# Editing a minibinder against a deaminase surface

The surface covered by the binder spanned two helices of the target, the β-strands between them in sequence, and the start of the chain. It mixed small hydrophobic patches with many lysines and arginines. The target was a CMP/dCMP-type deaminase domain-containing protein from unclassified Deltaproteobacteria, and the binder was an 85-residue minibinder that met it with three helices.

Target sequence: MKNTTEGFMKIAIAEARKGLNKGNRPFGSVIVRDGKVVARAHSTAFSGHDVTAHAELSAIKKCFRTAKTRDLKGCAIYATGEPCLMCSASIAWANLSELFIAADHTDVPASMQPARKRPGKVTYKEIFREFGSKIKVTKGVLREEVIKLYQEFVKKQA

Starting binder: MKYKYTEEEFFELFRKVYFEFYKLFKGVDDEGIYLDAALSDIYFENNMSFEEYDEFFEGKAEELINEPEYAKVIEEVKKEVEEER

Co-folded model of the target and the binder:
């Protein structure tokens, strides 16, 4: 069984599509340990009526349910979208070693963003710095596929 | 079944994941990805430790994918999804 960065991001995209089909914003995440998927989740913020039910946080919580540990060192998280401040803090607290991002926050259509304006310039970078996190971040993994998925969401709202 | 899973349980979960993902990818077949997702479900359903998952993933899972039922499930799922179109 073969490890690929794009393959794991495709699983995260499949999760995002599953969430979209349930009426959520199309955000998905996968956590990988030693080339094996150990958690996958999508946003259920709309369908679950829980503004904290983001894909990244949900995947981290799933991973801890079975791992019986508080430390995910050596694991990588694949996120279809740039993690918000809440999820970035969770990634840092969990001590994840790698973060793969498909689309960044500038790729997110206005109709998918919260009604309240995003706070200033604080991003995952500032959060990781505050925690002293050494997490390796790789961006742009299947970015265009995720942008297409965002357009599907926008069309469904029309 | 804290330390056990059955062949029936494997193929039942594999069929569900393959059907869902094959449909989500609009009939694009990416067997390796769908298998990886299914293995993670078996991991969670059986409350495996990381060590148990490593052993399952590299041992028993390899045996199961070489069984005739594996290919049969894939073909049945593809047929079912195409008939829904």
């Amino acid at each position: 069984m073969k490890n690929t960065t794009e393959g794991f991001m495709k699983i995260a995209i499949a999760e995002a599509r599953k969430g979209l089909n349930k009426g959520n914003r199309p955000f998905g995440s996968v956590i990988v340990r030693d080339g094996k998927v150990v958690a996958r989740a999508h946003s259920t913020a709309f369908s679950g009526h829980d503004v904290t039910a983001h894909a990244e946080l949900s995947a981290i919580k799933k991973c801890f349910r079975t791992a019986k540990t508080r430390d995910l060192k050596g694991c990588a998280i694949y996120a279809t979208g740039e993690p918000c401040l809440m999820c970035s803090a969770s990634i840092a607290w969990a001590n994840l070693s790698e973060l793969f991002i498909a689309a960044d926050h500038t790729d997110v259509p206005a109709s998918m963003q919260p009604a309240r304006k995003r706070p200033g310039k604080v991003t995952y970078k500032e959060i990781f710095r505050e925690f002293g996190s050494k997490i390796k971040v790789t961006k742009g993994v299947l970015r265009e596929e995720v942008i297409k998925l965002y357009q599907e969401f926008v069309k469904k709202q029309a | 079944m804290k330390y056990k899973y059955t062949e029936e349980e494997f193929f039942e979960l594999f069929r569900k994941v393959y059907f869902e993902f094959y449909k989500l990818f609009k009939g694009v077949d990416d067997e390796g990805i769908y298998l990886d997702a299914a293995l993670s479900d078996i991991y969670f359903e059986n409350n495996m430790s990381f060590e148990e998952y490593d052993e399952f993933f590299e041992g028993k899972a390899e045996e199961l994918i070489n069984e005739p039922e594996y290919a049969k499930v894939i073909e049945e799922v593809k047929k079912e999804v195409e008939e829904e179109r």

All structures and binding effects here were computed, and would need to be confirmed by experiment. Each variant carried one edit to the binder and was compared with the reference, meaning the best design up to that point.

## 1. D41->F

As a result of D41->F, much of the predicted affinity for the target was lost. In the binder's second helix, D41 had formed a salt bridge with target R40. Phenylalanine removed the charge and added a bulky ring, and the variant could not be placed reliably on the target. The arginine probably needed an acidic partner here.

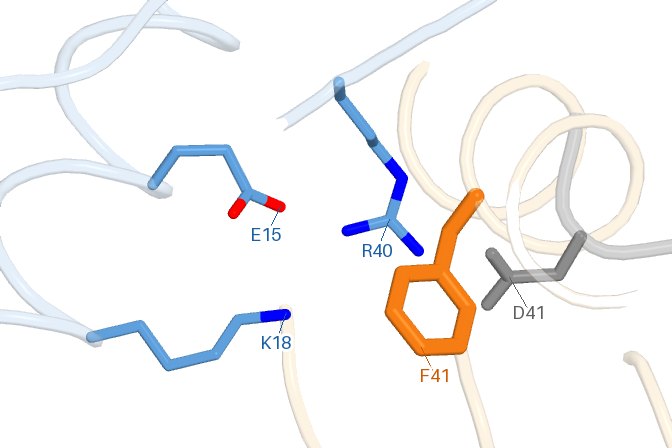
Binder edit D41->F laid onto the earlier design's pose, with the old side chain in gray, the new one in orange, and target E15, K18 and R40 in blue. These views use one predicted model apiece and draw its polar contacts as dashes; the description keeps to bonds found in a majority of the models.

## 2. F50->R

Judged against the reference, the F50->R variant's modelled hold on the target was far looser. F50, in the binder's third helix, had rested against target R33, V38, C63 and A67. No dependable complex emerged with arginine, which would plausibly have put a positive charge into a largely nonpolar patch already bordered by one.

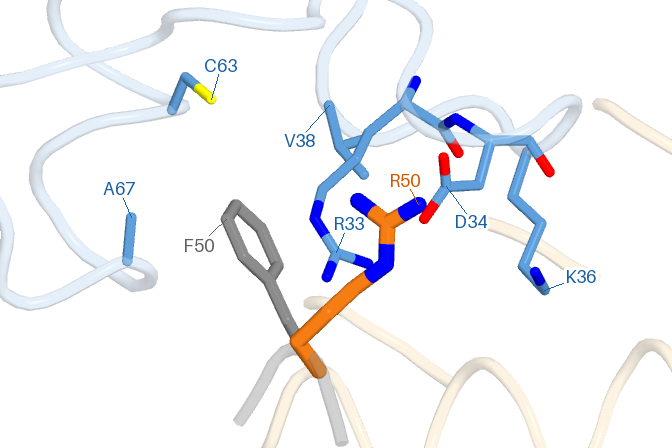
F50->R laid onto the earlier pose, near target R33, V38, C63 and A67.

## 3. L39->S

The L39->S variant was predicted to bind the target much worse, and its position on the target was uncertain. L39, in the binder's second helix, had only grazed target M1, so the contacts did not explain the loss. The leucine may have supported the binder's own fold, a job for which small, polar serine is poorly suited.

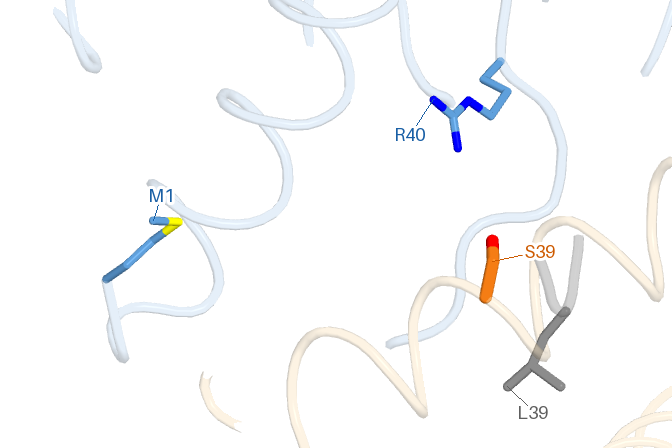
L39->S, shown with target M1 and R40.

## 4. F50->Y

With F50->Y, the reference remained by far the better predicted binder. Tyrosine added only a hydroxyl to the ring that had sat against target R33, V38, C63 and A67, yet no convincing bound arrangement was found. Together with the arginine result, this suggested a snug site with little tolerance for extra length or a polar tip.

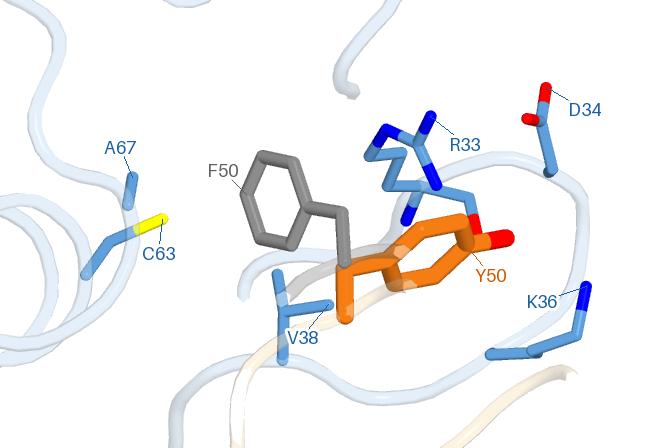
F50->Y laid onto the earlier pose, near target R33, V38, C63 and A67.

## 5. D54->E

Computed affinity following D54->E turned out far lower. D54, in the binder's third helix, had formed salt bridges with both R33 and K36 of the target, while lying near the like-charged target D34. Glutamate kept the charge but gave no reliable complex. Its extra methylene may have moved the carboxylate out of position between the two basic side chains.

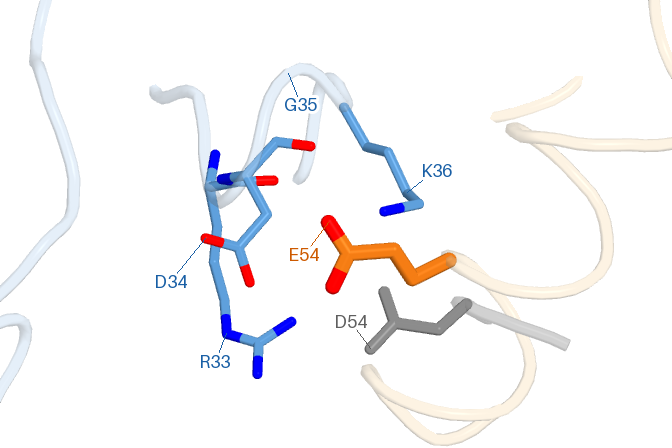
D54->E laid onto the earlier pose, beside target R33, D34 and K36.

## 6. Y43->R

For Y43->R, the prediction was that binding improved. In the binder's second helix, Y43 had leaned on target V38 and T66 and hydrogen-bonded to T66. Arginine kept the V38 packing and the T66 hydrogen bond, and added a hydrogen bond to the V38 backbone. Its long stem and several donors probably suited a spot offering both nonpolar surface and acceptors.

The interface also shifted elsewhere. Binder A37 gained contact with target I11, and binder N47 hydrogen-bonded to target R65 and touched T66. Binder E20, F25 and F44 lost their packing against target K18, A14 and T66, respectively. The gain therefore could not be assigned to one bond. This variant became the reference.

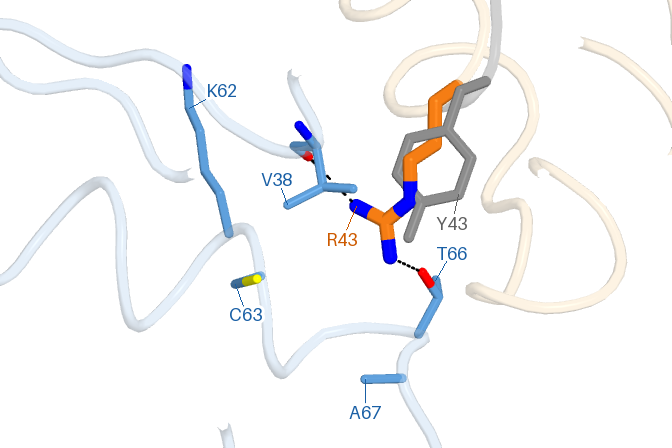
Y43->R, shown with target V38, K62, C63, T66 and A67.

## 7. D36->P

As a result of D36->P, predicted affinity fell sharply, and the variant had no trustworthy placement. In the reference, D36 of the binder's second helix had hydrogen-bonded to target N3 and the backbone of target V37, and also rested against V37. Proline has no side-chain group for such bonds, and its rigid ring may have distorted the helix.

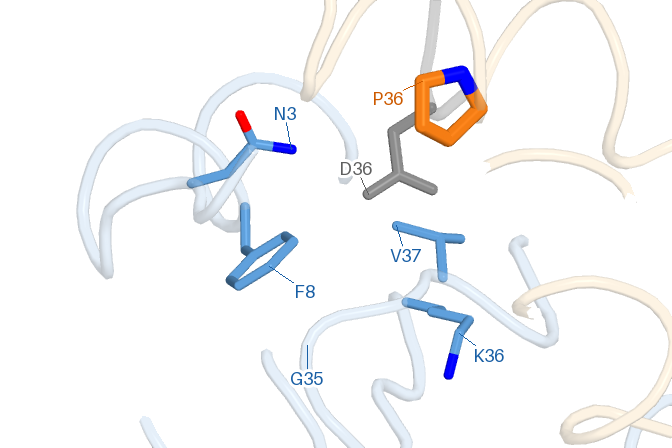
D36->P laid onto the earlier pose, near target N3, G35, K36 and V37.

## 8. D54->W

Judged against the reference, the D54->W variant's predicted grip was far weaker. Tryptophan could not reproduce the binder aspartate's salt bridges to target R33 and K36, and no credible complex was obtained. A large neutral ring seemed a poor substitute for a compact charge.

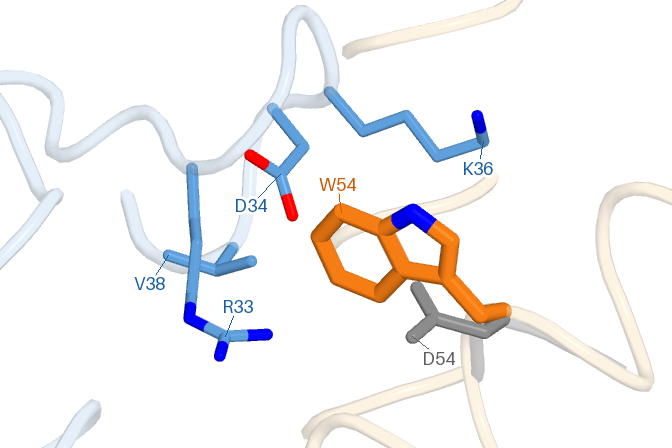
D54->W, shown with target R33, D34, K36 and V38.

## 9. D54->L

The D54->L variant was also expected to bind much worse. Leucine did make contact with target K36, but both salt bridges were gone, and removing the like charge near target D34 did not compensate. Glutamate had kept the charge and leucine roughly the shape, so the three edits at binder position 54 implied a need for both negative charge and short reach.

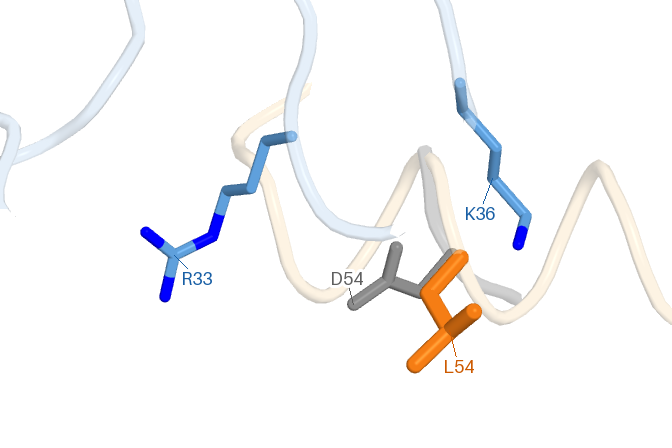
D54->L, shown with target R33 and K36.

## 10. E20->K

E20->K left the reference well ahead as a modelled binder. E20, in the binder's first helix, had formed a salt bridge with target K18. Reversing the charge probably turned attraction into repulsion, and the variant found no well-defined position on the target.

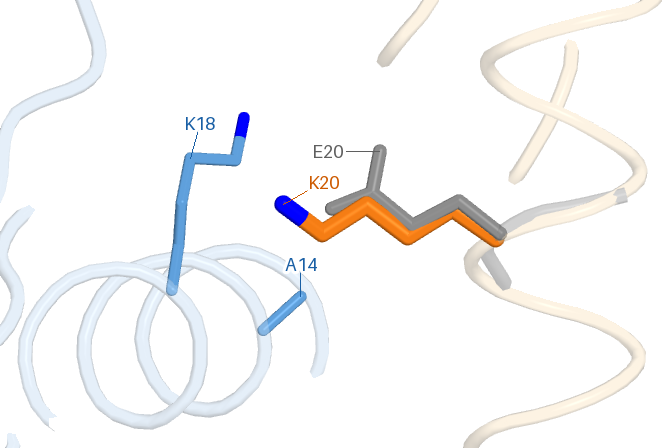
E20->K laid onto the earlier pose, near target A14 and K18.

## 11. F25->Q

Predicted affinity following F25->Q turned out lower. F25, in the binder's first helix, had lain against target K10, whereas glutamine only brushed it. An aromatic ring likely covered the lysine's hydrocarbon stem better than a polar amide could. Binder E20 regained packing against target K18, but binder A37 lost its contact with target I11, and binder N47 its hydrogen bond to target R65.

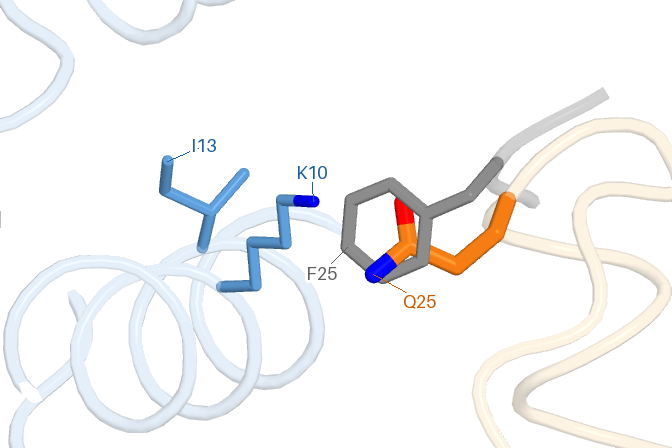
F25->Q, shown with target K10 and I13.

## 12. R43->L

For R43->L, the computed consequence was much worse binding, with no reliable bound structure. Binder R43 had rested on target V38 and hydrogen-bonded to its backbone and to target T66. Leucine offered only nonpolar contact. Both tyrosine and arginine had reached T66 with a polar group, which suggested that this position needed length and hydrogen bonding.

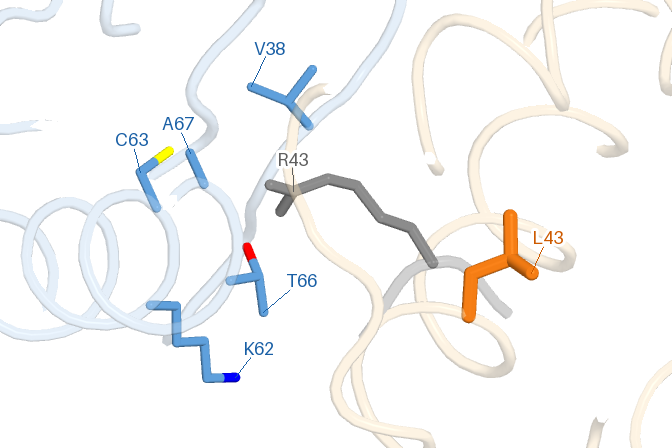
R43->L, shown with target V38, K62, C63, T66 and A67.

## 13. A37->T

As a result of A37->T, a large share of the modelled affinity was lost. A37, in the binder's second helix, had touched target I11 and R40 and hydrogen-bonded to R40 through its own backbone. Threonine kept only the packing against R40, and binder Y53 also lost its hydrogen bond to the backbone of target V37. The larger, branched side chain may have kept the helix from seating closely.

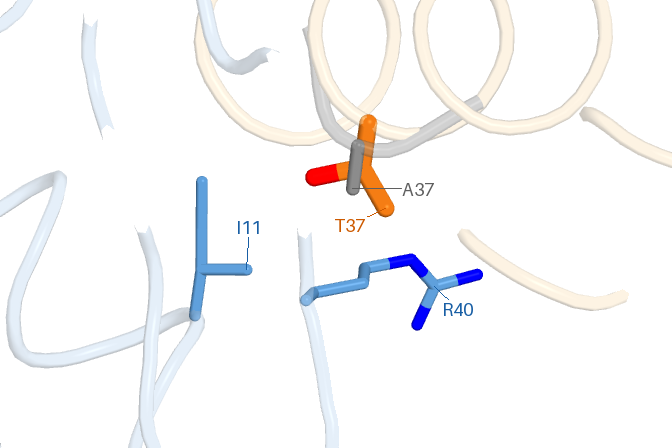
A37->T, shown with target I11 and R40.

## 14. D36->Q

Judged against the reference, the D36->Q variant's predicted hold was firmer. Glutamine in the binder's second helix gave up aspartate's hydrogen bond to target N3 but kept the backbone bond and packing at target V37. It added a hydrogen bond to the backbone of target G35 and contact with target K36. The longer amide, able to donate as well as accept hydrogen bonds, probably matched this exposed backbone better than aspartate, while proline's side chain could do neither. This variant became the reference.

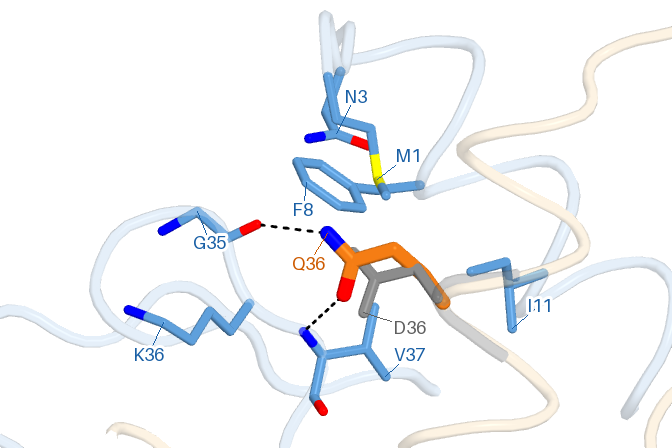
D36->Q, shown with target N3, G35, K36 and V37 among the surrounding residues.

## 15. F57->V

The F57->V variant was predicted to bind about as well as the reference. In the binder's third helix, valine rested against target K36 just as phenylalanine had, suggesting that the full ring was unnecessary. Binder R43 gained a hydrogen bond to the backbone of target C63, but with no overall benefit, and the edit was not carried forward.

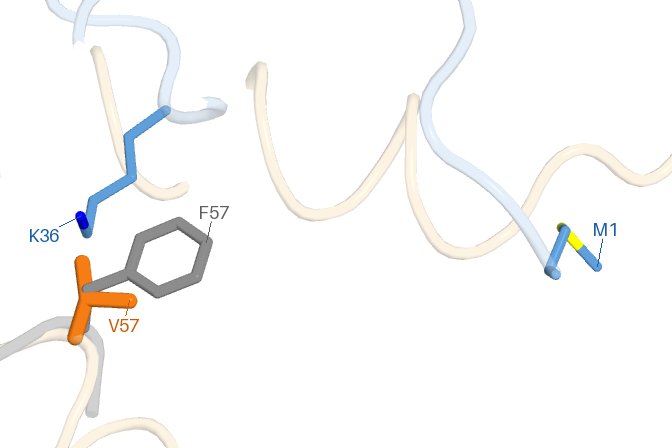
F57->V, shown with target M1 and K36.

## The resulting design

The best design carried D36->Q/Y43->R. It was predicted to bind far better than the starting binder, and its interface was modelled with confidence.

Final binder: MKYKYTEEEFFELFRKVYFEFYKLFKGVDDEGIYLQAALSDIRFENNMSFEEYDEFFEGKAEELINEPEYAKVIEEVKKEVEEER

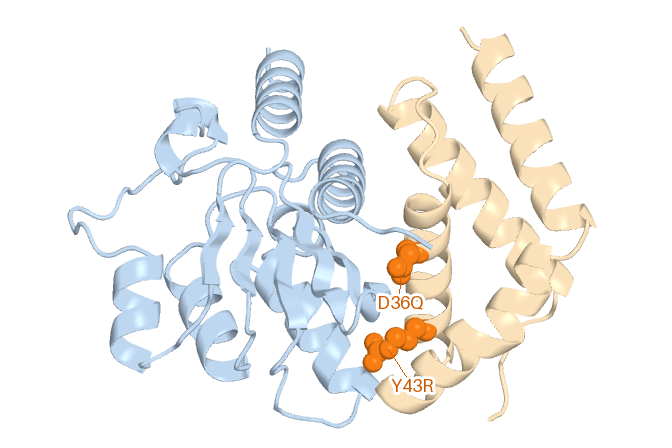
The final complex, with the target in pale blue, the binder in pale orange, and the side chains that differ from the start as orange spheres.

## What this target wants from a binder

The predictions favored acidic binder residues facing the target's basic ones: E20 opposite K18, D41 opposite R40, and specifically aspartate at 54 opposite R33 and K36. They also favored long hydrogen-bond donors that could reach the target's backbone, namely binder Q36 at target G35 and V37, and binder R43 at target V38 and the side chain of T66.

For packing, the models preferred phenylalanine at binder position 50, in the patch around target V38 and A67, and at position 25, against target K10. They favored a small alanine at binder position 37 and leucine at 39, although the latter's role remained unclear. Binder position 57 accepted either phenylalanine or valine. Other contacts, including those of binder F21, L24, D30, I33, S40 and Y53, were present but were never tested by an edit.

The predicted changes to avoid in the binder were removing or reversing the tested acidic charges, lengthening D54, putting a polar tip at 50, swapping F25 or L39 for a polar residue, enlarging A37, and placing side chains that cannot hydrogen-bond at 36 or 43.